Mutations in a nanobody directed at a Mucorineae cell morphogenesis protein

The starting design is a nanobody (VHH) that sits against a largely helical surface of its target, the cell morphogenesis protein N-terminal domain-containing protein from Mucorineae. All structures and outcomes described here are computed predictions, not measurements. Numbering is sequential along each chain and follows no antibody scheme.

Target sequence, possibly a single domain: MNFNNEHMNNQNIVTKNSTSSLAEHNSTSISSADYSLNVIFSQFENAADTKMSLILNLGVDSDIDLRKLLGRGVDESFDKVIYSLSSLAATQQSAVIDAVMRWRKAKVEPLDPSVIKRVRTFSDSAPLSRTRQIHSVLKERQSLASVFILCRALIEIIKKLVPGSLPDDLGENLEEIVFNQLKKADPEAIKRSKNRTASMDLFAELIGELFILLML

Starting binder sequence: QVQLVESGGGLVQPGGSLRLSCAASGISIRYYEVGWYRQAPGKQRELVARSISEDDTTYADSVKGRFTISRDNDKSTVYLQMNSLKPEDTAVYYCNIKDFFSDPSDEDGSWGQGTQVTVSS

In silico complex, binder last:
């Protein structure tokens, strides 16, 4: 049951020919908590990546609505994956937050070369302005959808944190980061975009959850 | 807004070492991605080292094994230890801090003014 090798590999403490059987009594080097985080985060990552792929592949001229694609209650299996990830927050709060941060940073890397090739192939027969528009739409989807998913995960994680036991710098960092998103928002861009409005609503919900946590 | 001040650059002979520092004022850096980038004359700015968290670091292939990024969360300071320096490492080195909502192209991100590193006999 204890931790350290791969998965479980409590069973793969290789017991050499009659070397010490005390190895069977030792804790594995991978803790049960680390194994649970790895499995549950992998499920989140797979589900979130599937959502990202779906959204990036929707028709470029489609009027996508991230609330209808990624919102709470839209996809029960996705909701359960987020809830499962958040259930680790009380005991592994920094690790869970770091994991979703890494996921989001990976989603905003440069667009896949195959996507770029698709845009360039289309541009052989289309005006440069249309090619530029397609690239801009895909970059915006990548950015806004990954923020939406990150916010959904963070909201549930914060709800599971224990008041009063939170390290001071965790709450202050999160509060500052979310406030900065609200402070730098362009009101005109928000008015023109339901998906940017959805992001602002999620940031407001995050601030509300942080306020509850930090004031208690 | 976060302010970043780099220091520790200078002129050094090939094979030498330098340690760059980046002091971030006004925040704890624990839940930020921190990184070092460099720009040589006539070239695009490139990633040198990135730390997403204390345990998750990434290096450009050209600096692996020679450079080490680290951080001191209590002092809100990011470091780049540069060993075995080569003339090809000559560049202006920039510190960068990004929250996990930032995009790679965010021009509003927190960047320092840069510190010059020159590796020359």
């Amino acid at each position: 049951m204890n931790f350290n090798n791969e998965h479980m590999n409590n069973q793969n403490i290789v017991t050499k020919n009659s070397t010490s059987s005390l190895a069977e009594h030792n804790s594995t080097s991978i803790s049960s908590a680390d194994y649970s985080l790895n499995v549950i985060f992998s499920q989140f990552e797979n589900a979130a990546d599937t959502k990202m792929s779906l959204i990036l592949n929707l028709g470029v001229d489609s009027d996508i609505d991230l609330r209808k694609l990624l919102g709470r209650g839209v996809d029960e299996s996705f909701d359960k994956v987020i809830y499962s990830l958040s259930s680790l927050a009380a005991t592994q709060q920094s690790a869970v937050i770091d994991a979703v941060m890494r996921w989001r940073k990976a989603k905003v890397e440069p667009l896949d070369p195959s996507v770029i090739k698709r845009v360039r192939t289309f541009s052989d027969s289309a005006p440069l302005s249309r090619t530029r528009q397609i690239h801009s739409v895909l970059k915006e989807r990548q950015s806004l959808a990954s923020v939406f998913i990150l916010c959904r995960a963070l909201i549930e994680i914060i709800k599971k944190l224990v008041p009063g036991s939170l390290p001071d710098d965790l709450g202050e960092n999160l509060e500052e980061i979310v406030f900065n998103q609200l402070k730098k928002a362009d009101p005109e861009a928000i008015k023109r975009s339901k998906n940017r409005t959805a992001s602002m609503d999620l940031f407001a919900e995050l601030i509300g959850e942080l306020f509850i946590l930090l004031m208690l | 807004q976060v302010q970043l001040v780099e220091s520790g650059g200078g002129l050094v002979q090939p094979g030498g070492s330098l340690r760059l520092s980046c002091a971030a004022s006004g925040i704890s850096i624990r839940y930020y991605e921190v990184g070092w980038y460099r720009q040589a004359p006539g070239k695009q700015r490139e990633l040198v080292a990135r730390s997403i968290s204390e345990d998750d670091t990434t290096y450009a292939d050209s600096v692996k094994g020679r450079f080490t990024i680290s951080r001191d969360n209590d002092k809100s300071t990011v470091y780049l230890q540069m060993n075995s320096l080569k003339p090809e490492d000559t560049a202006v080195y920039y510190c960068n801090i990004k929250d996990f909502f930032s995009d790679p192209s965010d021009e509003d991100g927190s960047w320092g003014q840069g510190t010059q590193v020159t590796v020359s006999s």

In the binder's CDR3, Phe101 lies in a mostly nonpolar pocket formed by target Leu150, Cys151, Ile177, Gln181 and Phe203. Binder Phe100 rests on target Met101, Asp99 hydrogen-bonds to target Gln181, and Asp103 pairs with target Arg104. In CDR1, Tyr31 covers target Ile97, Met101 and Leu170 and hydrogen-bonds to target Ser94. In CDR2, Ile52 lies against target Arg102, and Arg50 forms a salt bridge with target Glu109.

Design 1. After R50H, the binder is predicted to hold the target about as tightly as the starting design does. The shorter, mostly uncharged histidine gives up the salt bridge to target Glu109 and finds no lasting partner. The hydrogen bond from binder Tyr31 to target Ser94 also disappears, so neither interaction seems essential. The starting design remains the current lead.

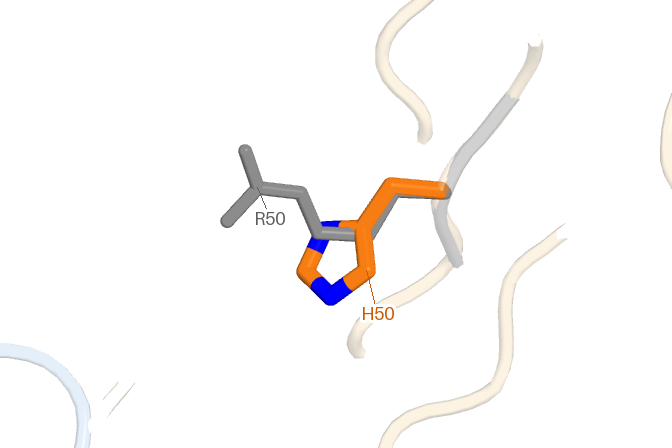
R50H, with the old binder superposed on the new pose, the old side chain gray and the new one orange; target residues, blue in close-ups, are too distant to appear here. In every panel, a dashed line is a polar contact in that particular model; the text counts only contacts that most of the models share.

Design 2. As far as binding the target goes, R50K is predicted to be neutral. Lysine preserves the positive charge and the salt bridge to target Glu109, while binder Tyr31 again loses its bond to target Ser94. Keeping and removing the bridge give similar results, which suggests that it adds little. The mutation is not retained.

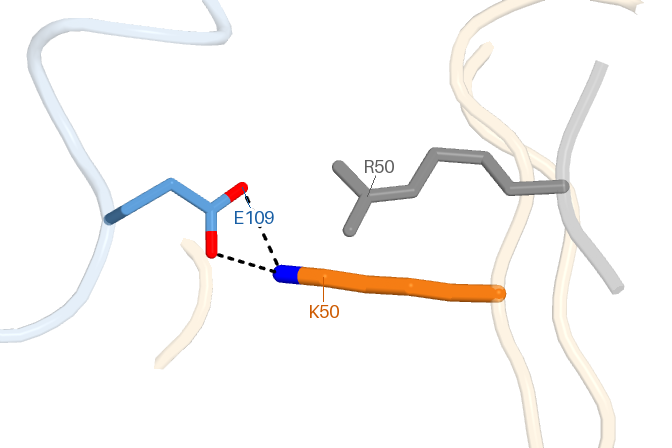
R50K beside target Glu109.

Design 3. The I29E/R30Y/Y31S variant's modelled grip on the target is looser than before. The binder adopts a different pose, in which Glu29 meets target Met1 and Leu170, whereas Ile29 had no persistent contact. Tyr30 replaces a marginally engaged arginine and covers target Ile97, Met101, Leu170, Leu174 and Ile177. That patch includes the former site of binder Tyr31, whose serine replacement only grazes target Met1. The nonpolar surface appears to suit an aromatic ring, but the loss cannot be assigned to one mutation. The current lead is unchanged.

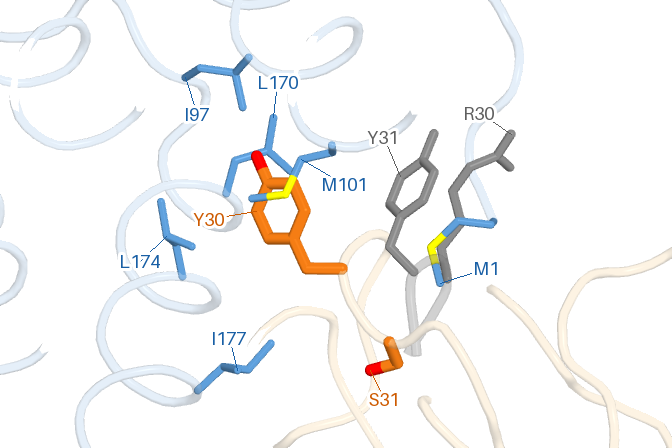
R30Y and Y31S with target Met1, Ile97, Met101, Leu170, Leu174 and Ile177, the old binder superposed on the new pose.

Design 4. The mutation is S105D, and the computed verdict is stabilizing for binding. Binder Ser105 in CDR3 has no regular partner, whereas aspartate forms a salt bridge with target Lys139. This added charge pair probably explains the gain, which comes despite loss of the bond between binder Tyr31 and target Ser94. The variant becomes the current lead.

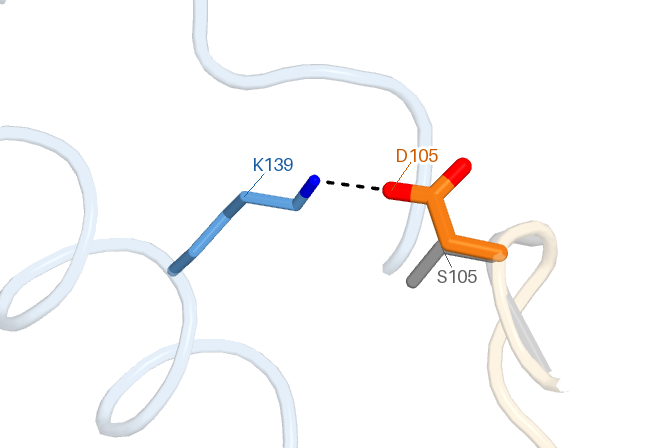
S105D beside target Lys139.

Design 5. After F101W, the binder is expected to hold the target far more loosely than the current lead does. Tryptophan keeps the backbone hydrogen bond to target Arg104 but exchanges contacts with target Leu150, Leu154 and Val178 for Val147 and Leu206. Nearby, binder Tyr32 leaves target Ile177, and binder Ser102 loses its backbone bond to target Lys105. The larger indole seems unable to sit where the phenyl ring does. Phe101 stays.

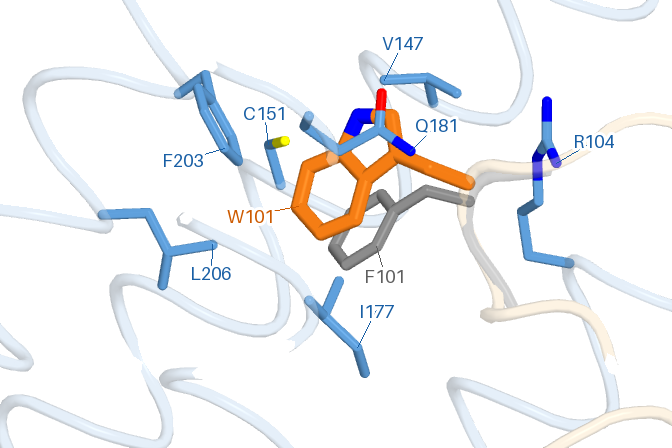
F101W among target Arg104, Val147, Cys151, Ile177, Gln181, Phe203 and Leu206.

Design 6. For predicted binding, Y31N/F100Y/F101L is severely detrimental. In the current lead, binder Tyr31 lies on target Leu170 and Asn173, Phe100 on target Met101 and Lys105, and Phe101 in the pocket. The variant cannot be placed reliably, so its contacts are uncertain. Removing two aromatic rings and adding a hydroxyl to a third plausibly erodes the nonpolar core, although the individual effects are unresolved. None of these mutations is kept.

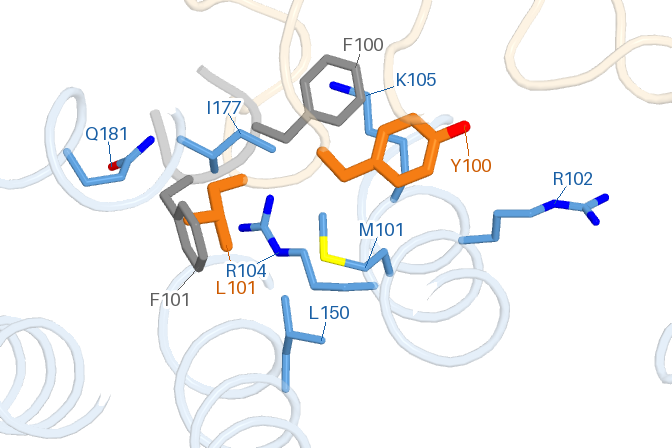
F100Y and F101L with target Met101, Arg102, Arg104, Lys105, Leu150, Ile177 and Gln181.

Design 7. The E107D variant's computed grip is no tighter or looser than before. Neither side chain at this CDR3 position engages the target consistently, and shortening it preserves the charge, which fits the lack of effect. The current lead stands.

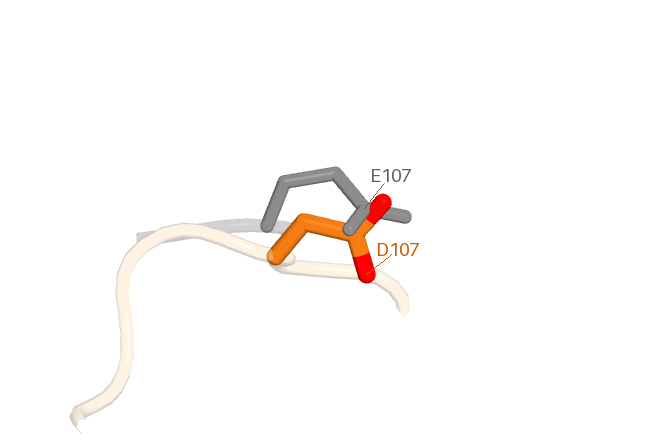
E107D, with no target residue near enough to be shown.

Design 8. The D99W mutation is predicted to be strongly destabilizing for binding. Binder Asp99 lies against target Ile177, hydrogen-bonds to target Gln181 and makes a backbone bond to target Lys105. With tryptophan, no dependable binding arrangement emerges. A bulky ring probably fits poorly where a short polar group sits at the pocket's rim. Asp99 is retained.

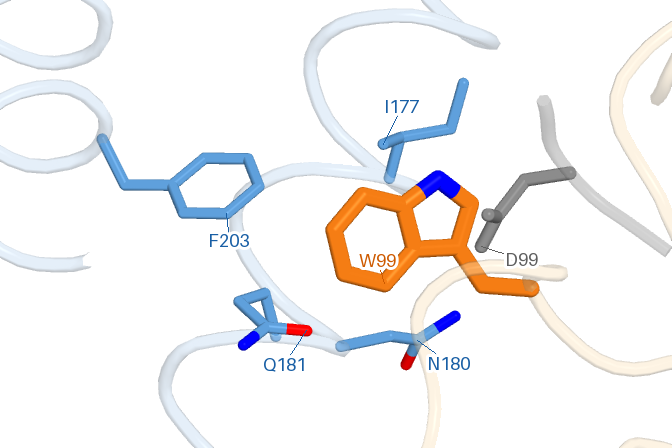
D99W with target Ile177, Asn180, Gln181 and Phe203.

Design 9. After D99Y, the modelled binder holds the target much more loosely than the current lead does. Its placement is again uncertain. Tyrosine can form hydrogen bonds, but its hydroxyl may lie too far out to reproduce the aspartate's bond to target Gln181. Both aromatic replacements add bulk and remove charge, so either factor could matter. The mutation is discarded.

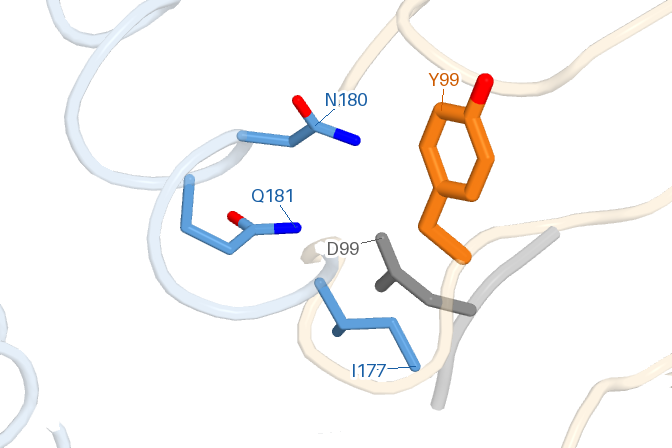
D99Y superposed on the earlier design's pose, with target Ile177, Asn180 and Gln181.

Design 10. In terms of predicted binding, V34A/S53W/E107D is beneficial. In CDR2, Ser53 only brushes target Arg102, whereas tryptophan lies against both Arg102 and Asp98 of the target, offering a broad face of the kind that suits arginine. Binder Tyr31 gains a hydrogen bond to target Asp98, and binder Ser28 engages target Asn173. Binder Asp99 and Ser102 lose backbone bonds to target Lys105, and Phe101 leaves target Cys151. Binder positions 34 and 107 make no sustained contact before or after, so Trp53 is a plausible contributor, though this design does not isolate it. All three mutations pass into the current lead.

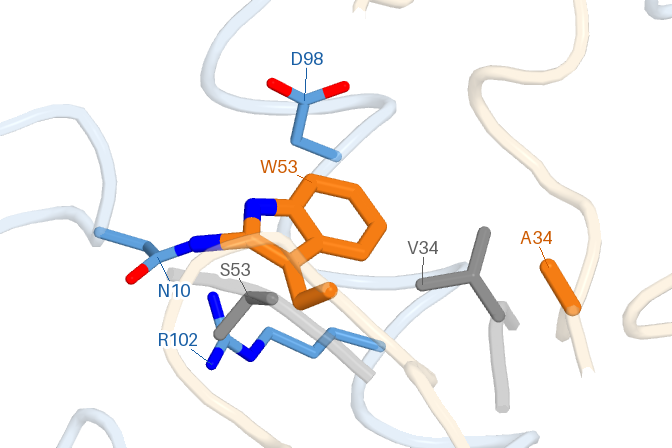
S53W and V34A with target Asn10, Asp98 and Arg102.

Design 11. The T58N variant's predicted grip is looser than before. Neither threonine nor asparagine at this CDR2 position has a stable target contact. Among scattered changes elsewhere, binder Arg30 loses a salt bridge to target Asp98, Tyr31 leaves target Ile97, and Trp53 gains target Met101. The contacts offer no direct explanation, and Thr58 is kept.

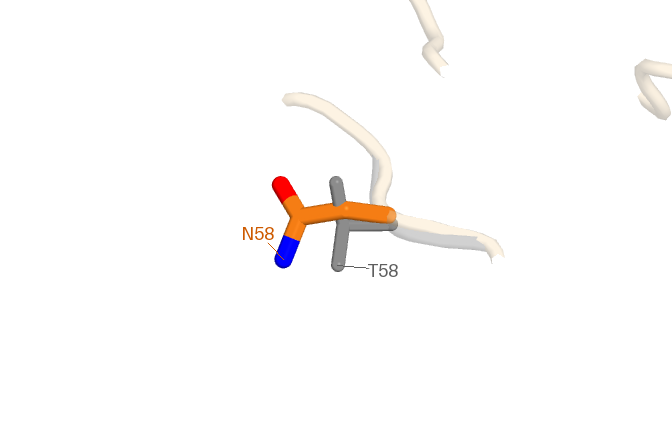
T58N, with the old binder superposed on the new pose and no target residue close enough to be shown.

Design 12. For F101Y, the computed verdict is strongly destabilizing for binding. Tyrosine retains the backbone bond to target Arg104 but trades target Met101, Leu150 and Val178 for Val147 and Cys151. Binder Phe100 also loses contact with target Lys105. Tryptophan gives up Leu150 and Val178 as well, suggesting that the pocket poorly accommodates a ring larger or more polar than phenyl. The current lead keeps Phe101.

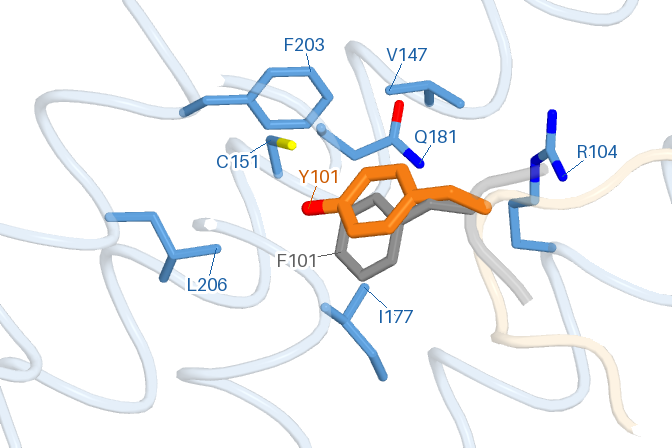
F101Y among target Arg104, Val147, Cys151, Ile177, Gln181, Phe203 and Leu206.

Design 13. After the reversion W53S, the binder is predicted to hold the target more loosely than the current lead does. Serine still meets target Arg102 but no longer reaches target Asp98, which also loses its salt bridge with binder Arg30 and its hydrogen bond with binder Tyr31. Because binder Ala34 and Asp107 remain, this comparison isolates a contribution from Trp53, perhaps through both its own packing and support of CDR1. The tryptophan stays.

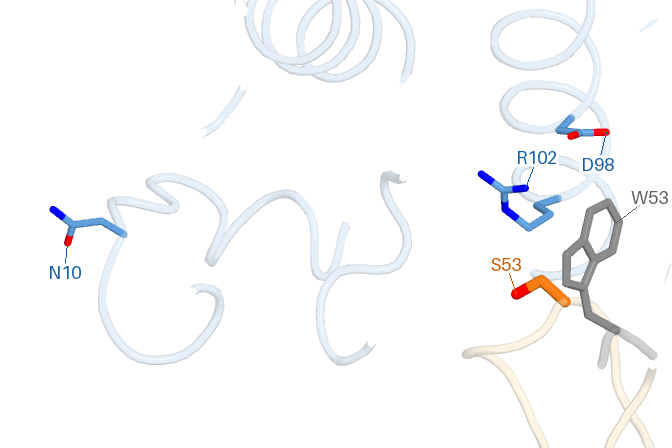
W53S with target Asn10, Asp98 and Arg102.

Design 14. As far as modelled binding goes, I52D/D99L/D103Y is highly detrimental. Binder Asp52 keeps the isoleucine's contact with target Lys105 and adds a salt bridge to it. Binder Leu99 touches target Glu176 and Ile177 but lacks the hydrogen bond to target Gln181. Binder Tyr103 forfeits the salt bridge to target Arg104 and the hydrogen bond to target Ser143, instead resting on target Ser143 and Leu144 with a backbone bond to Gln181. The pose shifts. Losing the two CDR3 aspartates may outweigh the new contacts, but the effects cannot be separated. The variant is dropped.

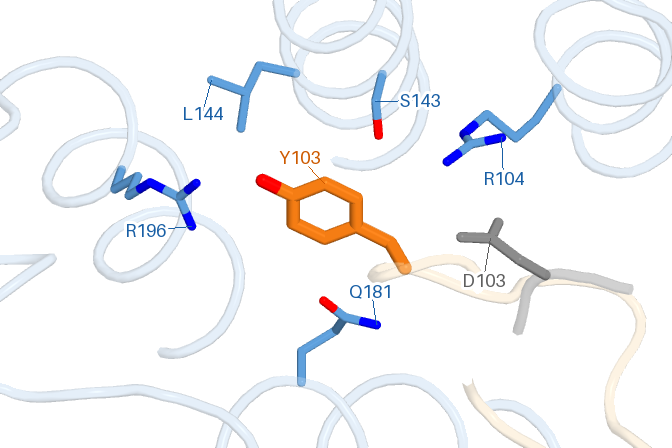
D103Y with target Arg104, Ser143, Leu144, Gln181 and Arg196, the old binder superposed on the new pose.

Design 15. The R50Q/F100R/D108N variant's expected grip is far looser than before. Binder Gln50 loses the salt bridge to target Glu109, and binder Asn108 touches target Lys184 without the former charge pairing. Binder Arg100 only skims target Met101, Arg104 and Lys105, all of which phenylalanine engages. Since the bridge from position 50 appears dispensable in design 1, the other two mutations are likelier causes: both make CDR3 less negative beside basic target residues, and one removes aromatic packing. The current lead is unchanged.

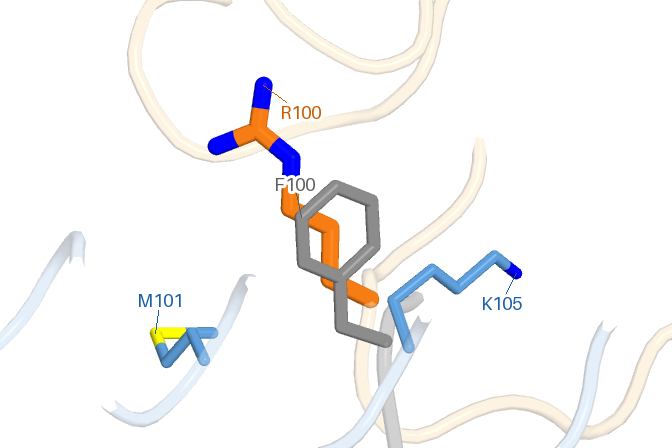
F100R with target Met101 and Lys105.

Design 16. The D56H mutation is computed to be stabilizing for binding. In CDR2, the aspartate makes only glancing contact with target Arg102, and the histidine does likewise with target Thr15. Binder Trp53 exchanges target Asp98 for Lys105, while target Arg102 gains contact with binder Phe100 and loses a salt bridge to binder Asp55. The benefit may be indirect, as these contacts do not clearly account for it. The mutation is carried forward.

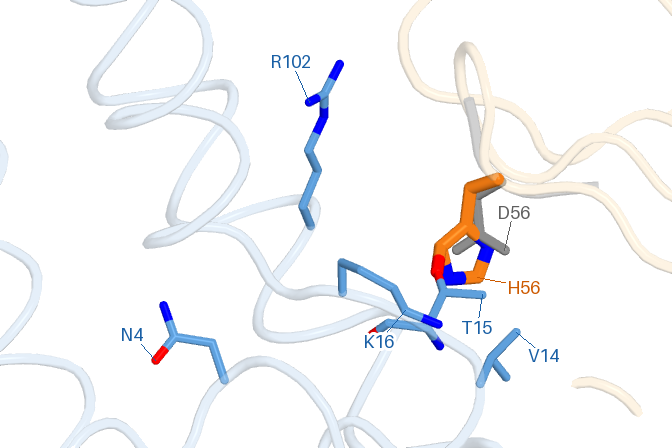
D56H with target Asn4, Val14, Thr15, Lys16 and Arg102.

Design 16 is the best overall. It carries V34A/S53W/D56H/S105D/E107D, has a confidently modelled interface and is predicted to bind far better than the starting design.

Final binder sequence: QVQLVESGGGLVQPGGSLRLSCAASGISIRYYEAGWYRQAPGKQRELVARSIWEDHTTYADSVKGRFTISRDNDKSTVYLQMNSLKPEDTAVYYCNIKDFFSDPDDDDGSWGQGTQVTVSS

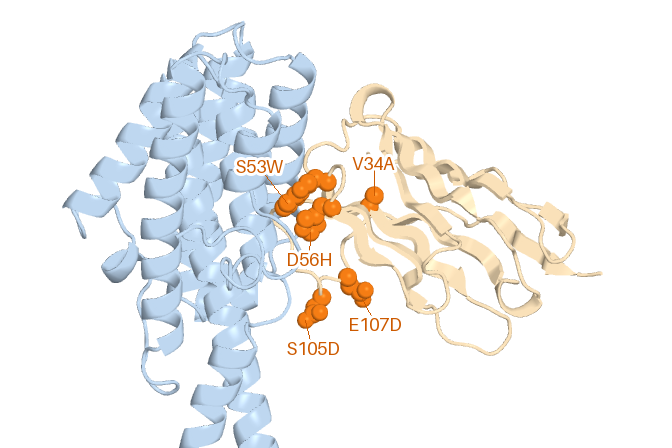
The final complex, with the target pale blue, the binder pale orange and the side chains that differ from the start shown as orange spheres.

The predictions favor a binder with an aromatic core bordered by acidic residues. Phenylalanine is preferred at binder position 101, in the pocket lined by target Leu150, Leu154, Ile177, Val178 and Phe203. Beside it, aspartate is preferred at position 99, where it bonds to target Gln181. Binder Trp53 adds useful packing at target Arg102. Binder Phe100 and Tyr31 cover the surface around target Met101, although their importance is inferred only from contacts and combined mutations.

Around this core, binder Asp103 pairs with target Arg104, Asp105 with target Lys139, and Asp106 and Asp108 with target Lys184; of these, only Asp105 is tested alone. Histidine is favored over aspartate at binder position 56, and threonine over asparagine at 58, for unclear reasons, while positions 50 and 107 tolerate the single substitutions tried. The predictions argue against larger or more polar rings at 101, bulky aromatics at 99, and combinations that remove Tyr31 or strip CDR3 of its aromatic and acidic contacts.